User: What surface does this nanobody cover on its target, a beta family protein from Gammaproteobacteria?

Target sequence: MSQHQYYPQLKWKPAEYESLMLLDQTTLSGFTPIITIPDIDWDYENECYKKSLSSYLSDFGINLAASWKANRPVLLDVKYLDKHGSSRHHPLDMCIQDARVNGKEIIPVVSPAYSQTIYMLFNAT

Starting nanobody: DVQLQESGGGLVQAGGSLRLSCAASGSVSSFYSMGWWRQAPGKEREFVARIYDSGKINLADSVKGRFTISIDSAENTLALQMNRLKPEDTAVYYCFAIDSGLYWGQGTQVTVSS

Predicted structure:
């Protein structure tokens, strides 16, 4: 209660996440972004999503590492992508592990729509 | 539990080529991403190359045009073809794979002599 972090909401779009790389260390020490990845665009003419989940999430870890220079985790919400996932290729796992390969940690945004197993794994520390 | 095993490392003259392979205990086509990192003595680890199940490829700028990453379905391996090798490519090369977890191999040494 006596210690605060600022939690700005950002969409995972280049214009928003690229702004993070411009922040100095004093500013970075004061906030942790909550990043929401938007849904994949729908192609109304062809009645399908414009990208596969894997194509859409490609480069997530590289772009996060280039943009978020602090060593602290970011908060990540992938709720709009759950419908595209499977037990082997869940969008949250894909993002977490891709970030980890690039030296960045994710704290998932917890909701009733997410598996309790994922929540418990990332809250065990 | 996925196990990864690198092979193909060794000593090569500058300008030479090597092909690294990474075998997985499961099907390599089942991962959404596989790739390579490397670490030279006394340096931080460095991204080299990655392939996604979408077919998208990322290469580090330092290896672009010299290294090629691919899936060899017949051998069930991830491959890294390394051409025009330089002394600065000397490192331990680690394979990684991602599905619901992140898995690493134990590494293979590549040494490029001048």
């Amino acid at each position: 209660m006596s210690q605060h972090q600022y939690y700005p909401q950002l969409k995972w779009k280049p214009a928003e996440y690229e702004s993070l790389m411009l922040l100095d260390q004093t500013t970075l020490s004061g906030f942790t972004p909550i990043i929401t990845i938007p849904d994949i665009d729908w192609d109304y003419e062809n009645e399908c999503y414009k990208k596969s989940l894997s194509s859409y999430l490609s480069d997530f870890g590289i772009n996060l590492a280039a943009s978020w220079k602090a060593n602290r985790p970011v908060l990540l919400d992938v709720k709009y992508l759950d419908k595209h996932g499977s037990s082997r290729h869940h969008p949250l796992d894909m993002c977490i592990q891709d970030a980890r390969v690039n030296g960045k940690e994710i704290i998932p945004v917890v909701s009733p729509a997410y598996s309790q197993t994922i929540y418990m794994l990332f809250n065990a520390t | 539990d996925v196990q990864l095993q690198e092979s193909g490392g060794g000593l090569v003259q500058a300008g030479g080529s090597l092909r690294l392979s990474c075998a997985a205990s499961g099907s390599v086509s089942s991962f959404y991403s596989m790739g390579w990192w490397r670490q030279a003595p006394g340096k931080e680890r460095e991204f080299v190359a990655r392939i996604y199940d979408s077919g998208k490829i990322n290469l580090a700028d330092s290896v672009k045009g010299r290294f090629t990453i691919s899936i060899d379905s017949a051998e069930n391996t991830l491959a890294l073809q390394m051409n025009r090798l330089k002394p600065e490519d000397t490192a331990v090369y680690y394979c990684f794979a991602i599905d619901s977890g992140l898995y690493w191999g134990q590494g293979t040494q590549v040494t490029v002599s001048s």

Expert: It covers a mostly helical patch spanning target residues S52 to I62 and S87 to N102, with hydrophobic M94 and V101 among charged D59, R88 and D98. Every structure and effect on binding here is a model's prediction, presumably a reasonable guess but never a measurement.

Nanobody numbering is sequential. Each round changes the parent, the best binder so far.

User: What does Y32E/I98R do?

Expert: Binder Y32, in CDR1, rests on target M94, and I98, in CDR3, lies against target Q97 and V101. The pair is expected to hurt, so the parent stays. No reliable pose emerges. Both changes put charge against hydrophobic side chains, and either could be responsible.

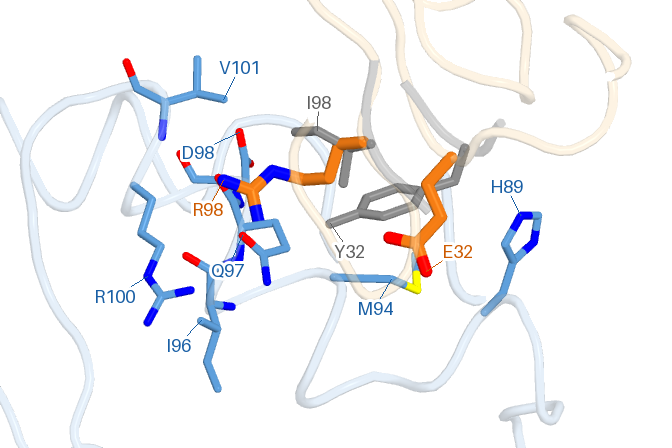
Y32E/I98R overlaid on the parent's pose near target M94, Q97 and V101, with old side chains gray, new ones orange and target residues blue. Throughout, dashed lines are the polar contacts of just the one model drawn; the text counts only contacts that most of the models share.

User: And R50I/L102R?

Expert: Binder R50, in CDR2, forms a salt bridge with target D98, while L102, in CDR3, sits against target Q97, R100 and V101. This is expected to hurt and is dropped. The model cannot place the variant confidently. Isoleucine cannot pair with an acid, and the new arginine may be repelled by target R100, but the effects are not separated.

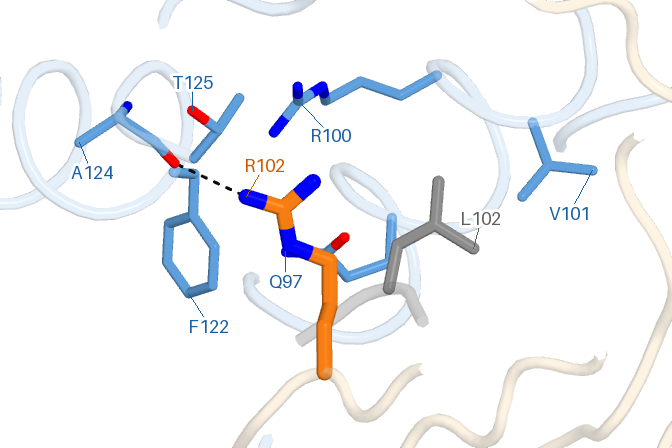
L102R beside target Q97, R100 and V101.

User: How about Y32Q/R50M?

Expert: These replace the binder's ring on target M94 and its charge beside target D98. Binding is expected to suffer, and the parent stands. With no dependable pose, I can only infer that flexible, neutral side chains substitute poorly at one or both positions.

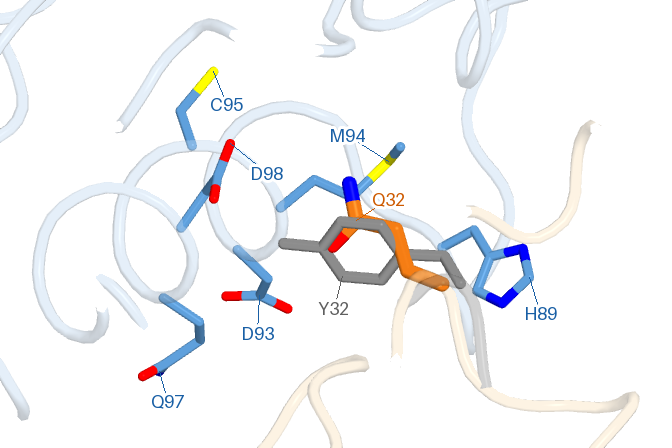
Y32Q overlaid on the parent's pose near target H89, M94 and D98.

User: What about F31Y/R50Y/D99S?

Expert: Binder F31 grazes target R88 and H89, R50 pairs with target D98, and D99, in CDR3, lies along target R88 in a salt bridge. The set is expected to hurt and is discarded. Its placement is uncertain. Giving up both charge pairings without a compensating contact may be the cost.

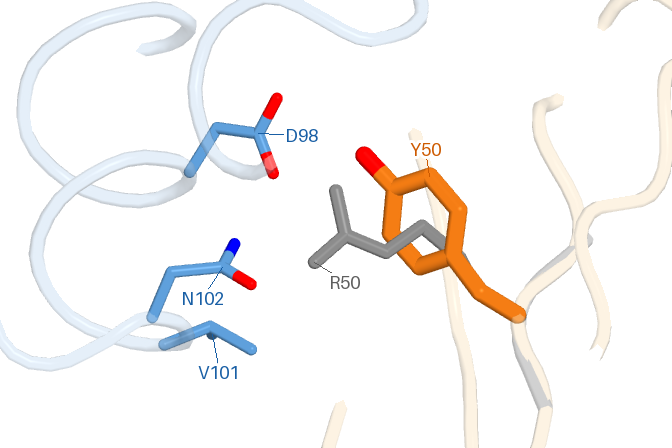
R50Y overlaid on the parent's pose near target D98, V101 and N102.

User: And Y52L/N58Y/F96I?

Expert: In CDR2, binder Y52 leans on target S58 and hydrogen-bonds to target D98 and the D59 backbone, while N58 bonds to target D59 and touches I62. Binder F96, in CDR3, covers target V101. Together the changes are expected to hurt, so none is kept. No trustworthy pose results. Losing the rings at 52 and 96, or adding bulk at 58, could spoil the fit.

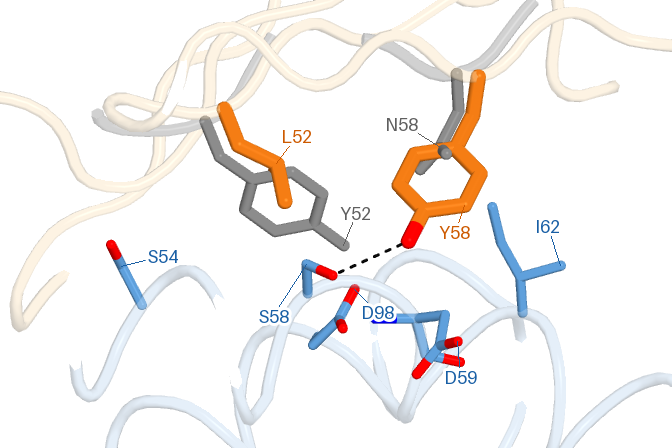
N58Y and Y52L near target S58, D59, I62 and D98.

User: What does S54T do?

Expert: Binder S54, in CDR2, sits against the target's own S54 and S55. This change is expected to help, and the variant becomes the parent. Threonine keeps the same neighbors, and binder Y32 gains a hydrogen bond to the target S58 backbone. The added methyl group may fill the space better or steady the loop.

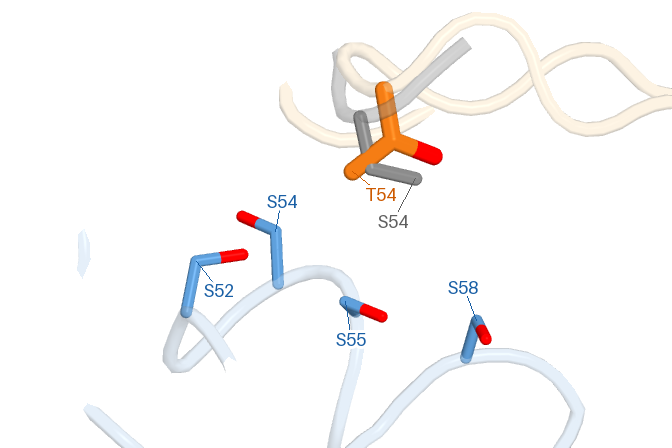
S54T beside target S52, S54, S55 and S58.

User: How does K56F/F96N fare?

Expert: Binder K56, in CDR2, makes a salt bridge with target D59, and F96 covers target V101. The pair is expected to hurt badly and is rejected. The binder has no clear placement. Both changes look mismatched, with a hydrophobic ring facing an acid and a polar amide facing valine.

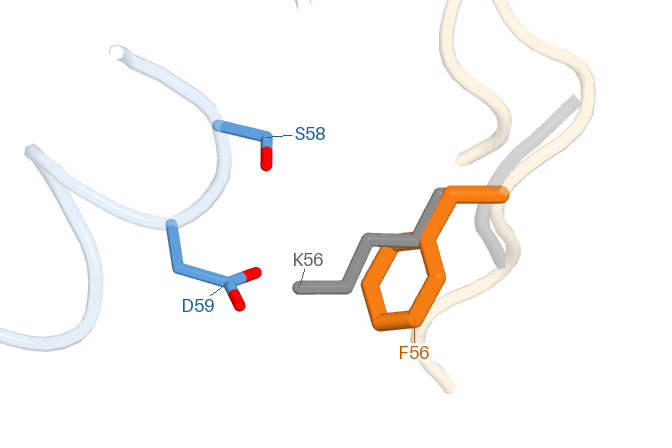
K56F overlaid on the parent's pose near target S58 and D59.

User: And Y52D/F96L/L102H?

Expert: Binder Y52 bonds to target D59 and D98, while F96 and L102 both contact target V101. A large loss is expected, leaving the parent in place. No pose is convincing. Aspartate at 52 would face acidic neighbors, and the other changes may loosen the cover over V101.

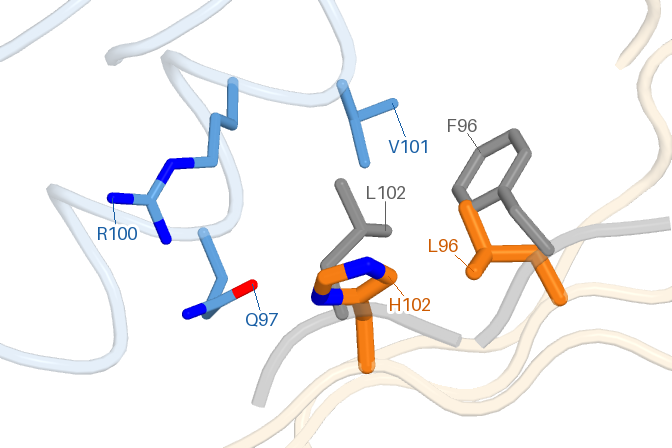
L102H and F96L near target Q97, R100 and V101.

User: What about Y32R alone?

Expert: In this parent, binder Y32 lies against target S54 and M94 and hydrogen-bonds to the backbone of target L57 and S58. Arginine is expected to hurt severely and is not kept. The pose becomes unreliable. Since this change stands alone, it points to position 32 itself, which probably needs a flat ring with a polar tip. That also fits the glutamate and glutamine variants.

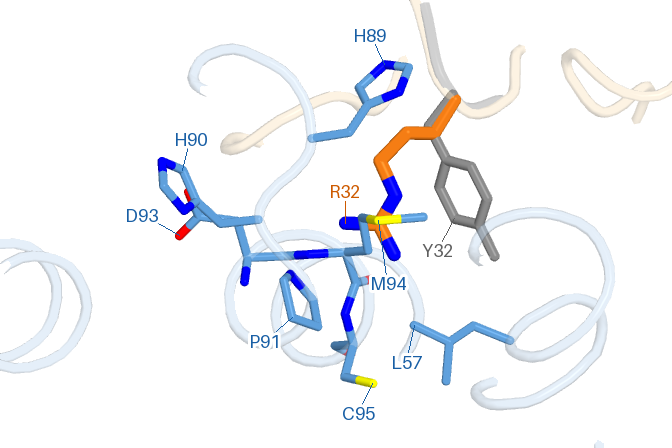
Y32R overlaid on the parent's pose near target L57, H89 and M94.

User: And S30L/Y52H/S100F?

Expert: Binder S30, in CDR1, hydrogen-bonds to target R88 and, through its backbone, H89. Y52 bonds to target D59 and D98, and the backbone of S100, in CDR3, bonds to target Q97. The set is expected to make little difference, so the parent stays.

Binder L30 rests on target R88, F100 meets target R88 and T117, and H52 touches target S58 and bonds to its backbone. Binder R50 and K56 also gain bonds to target S58, while Y32 loses its own. New contacts may simply offset the lost ones.

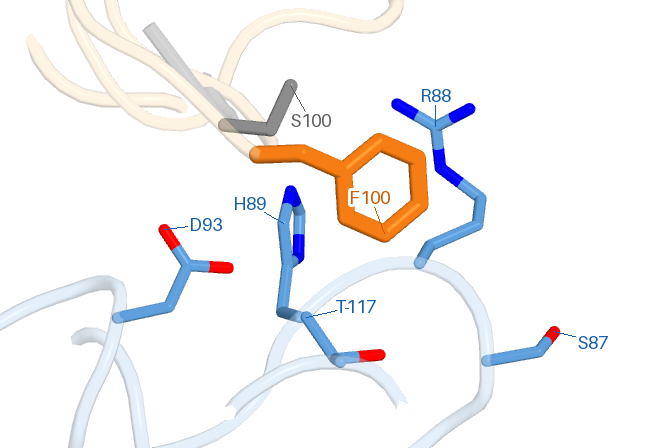
S100F near target S87, R88, D93 and T117.

User: What does G101P do?

Expert: Binder G101, in CDR3, only brushes target Q97. Proline is expected to hurt greatly, and glycine stays. The model finds no secure pose. So faint a contact does not explain this, but proline restricts the backbone and lacks an amide hydrogen, which may disrupt the loop.

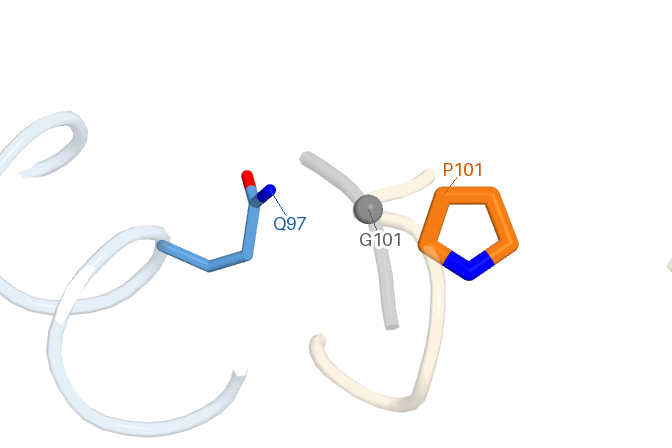
G101P beside target Q97.

User: How about Y32K/Y52I/N58T?

Expert: Binder Y32 rests on target S54 and M94, Y52 reaches target S58, D59 and D98, and N58 contacts target D59 and I62. Expected binding falls sharply, so the set is dropped. Its pose is unresolved. Given Y32R, lysine at 32 is a plausible cause, though the others may contribute.

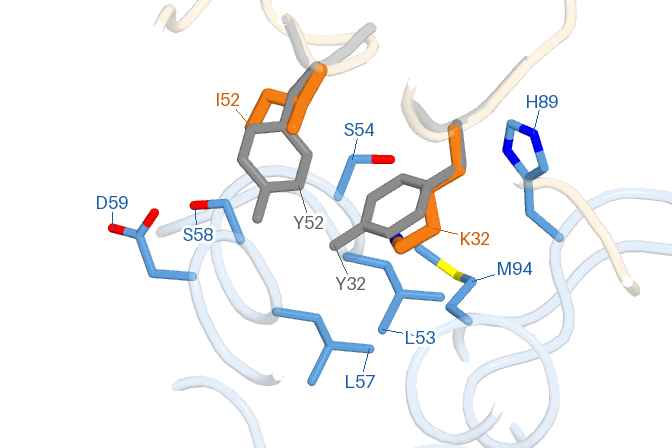
Y32K and Y52I overlaid on the parent's pose near target S54, S58, D59 and M94.

User: And D53K/K56D?

Expert: In CDR2, binder D53 hydrogen-bonds to target S54, and K56 pairs with target D59. Swapping the charges is expected to hurt considerably, and the parent is retained. No firm placement emerges. The loop's net charge is unchanged, but an acid now replaces the partner of D59, suggesting that where each charge sits matters.

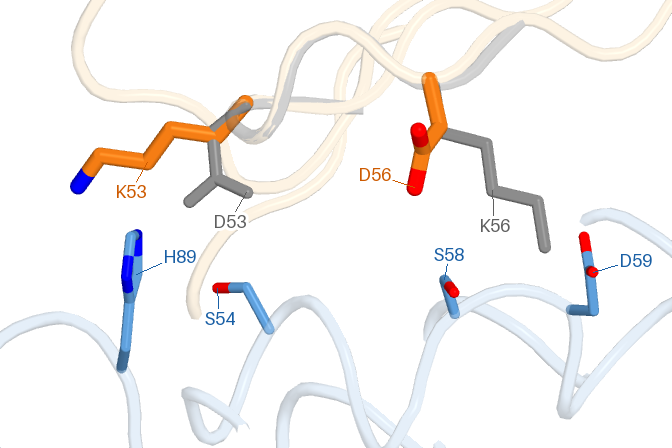
K56D and D53K overlaid on the parent's pose near target S54, S58 and D59.

User: What about G101N/L102Q?

Expert: Binder G101 skims target Q97, and L102 lies across target Q97, R100 and V101. The pair is expected to do substantial harm and is set aside. The model again offers no reliable pose. Asparagine may crowd the loop, and glutamine would cover the valine with a more polar side chain.

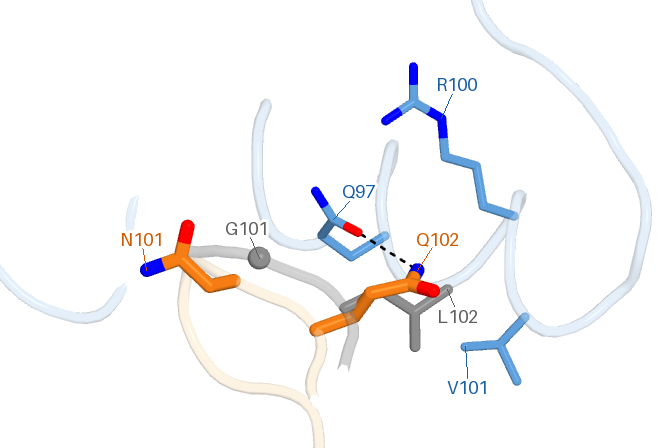
L102Q and G101N near target Q97, R100 and V101.

User: And N58Y/S100K?

Expert: Binder N58 contacts target D59 and I62, and the S100 backbone bonds to target Q97. These are expected to hurt a great deal, so neither is kept. The pose is uncertain. Lysine could be repelled by target R88, or tyrosine may be too large at 58, as in its earlier combination.

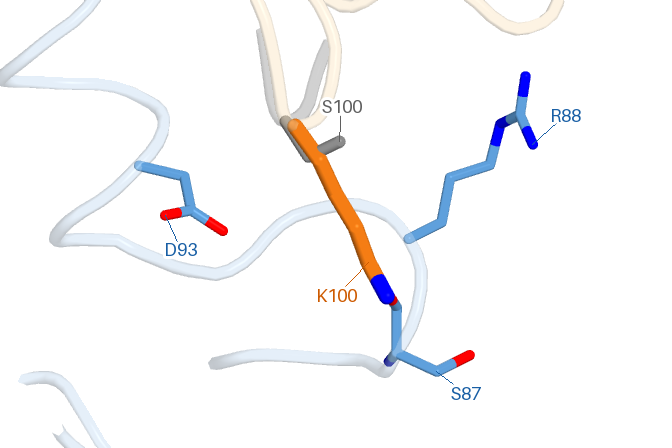
S100K near target S87, R88 and D93.

User: How does S30D/F96Y fare?

Expert: Binder S30 touches and hydrogen-bonds to target R88, with a backbone bond to H89, and F96 covers target V101. The pair is expected to help greatly and becomes the parent.

Binder D30 forms a salt bridge with target R88 and keeps the H89 bond, while Y96 stays on target V101. Binder W104 now touches that valine too, and R50 bonds to target N102. Both R50 and Y52 lose their links to target D98, so those appear dispensable here. The new charge pairing and fuller cover of V101 are plausible reasons, but neither change is tested alone.

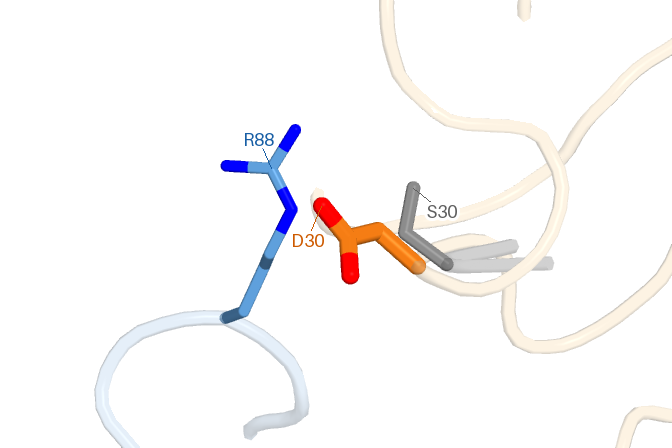
S30D beside target R88.

User: And N58S/D99Y/S100N?

Expert: In this parent, binder N58 lies at the fringe of target D59 and I62, D99 pairs with target R88, and S100 grazes target R88, D93 and Q97. The changes are expected to help, and all are carried forward.

Binder S58 just brushes target D59, Y99 rests on target R88, and N100 bonds to the target S87 backbone and, through its own backbone, to target D93. Binder Y52 regains its bond to target D98 and settles against both D59 and D98. Binder D30 keeps its salt bridge but lies less closely along R88, and the new R50 and W104 contacts disappear. With D30 supplying the charge, position 99 may be free to offer a ring, though the credit cannot be divided.

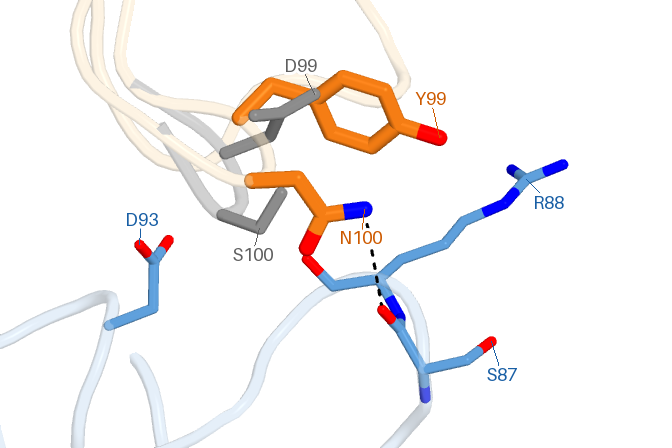
S100N and D99Y near target S87, R88 and D93.

User: What does L102P do?

Expert: Binder L102 still lies across target Q97, R100 and V101. Proline is expected to hurt heavily, so leucine stays. No credible pose remains. Proline has less reach and may distort the backbone. As with arginine, histidine and glutamine, the loss of leucine's hydrophobic fit is a likely factor.

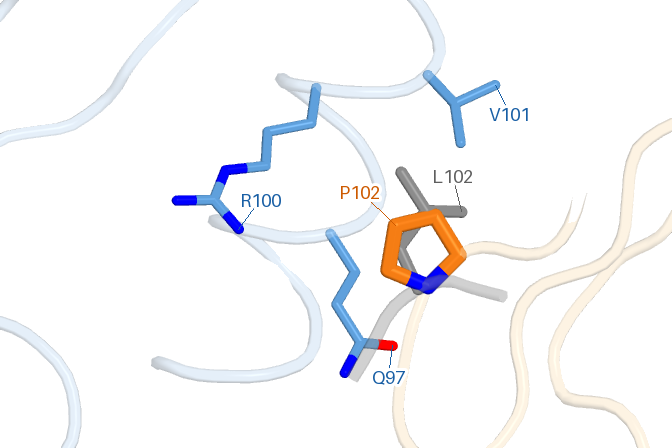
L102P beside target Q97, R100 and V101.

User: Which design is best overall?

Expert: The one carrying S30D/S54T/N58S/F96Y/D99Y/S100N, which has a confidently modelled interface and is expected to bind far better than the start.

Its sequence: DVQLQESGGGLVQAGGSLRLSCAASGSVSDFYSMGWWRQAPGKEREFVARIYDTGKISLADSVKGRFTISIDSAENTLALQMNRLKPEDTAVYYCYAIYNGLYWGQGTQVTVSS

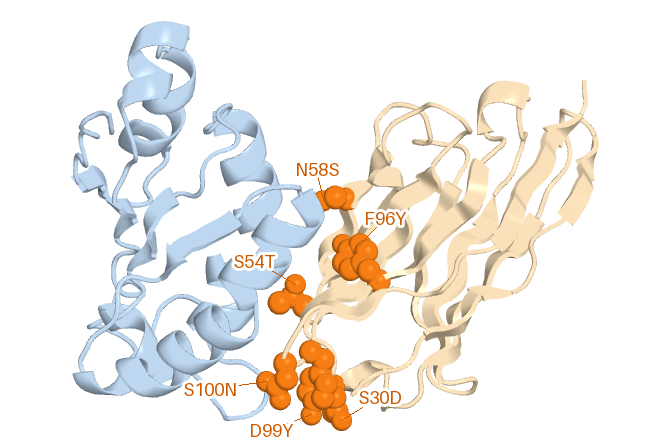
The whole final complex, with the target pale blue, the binder pale orange and side chains that differ from the start as orange spheres.

User: What does this target want from a binder?

Expert: The predictions favor hydrophobic cover over target V101, supplied by binder W37, Y96, I98 and L102, and a tyrosine at binder 32 against target M94. Around target R88, they favor an acid at binder 30, a ring at 99 and an asparagine at 100 that bonds to the neighboring backbone.

In CDR2, they favor Y52 reaching target D59 and D98, K56 pairing with target D59, D53 and T54 against target S54, and a small residue at 58. Binder G101 is best left as glycine, its backbone bonding to target D93.

The clearest things to avoid are arginine at binder 32 and proline at 101 or 102. Combined changes also suggest avoiding charged or small polar side chains over target V101, acids facing target D59 and added positive charge beside target R88.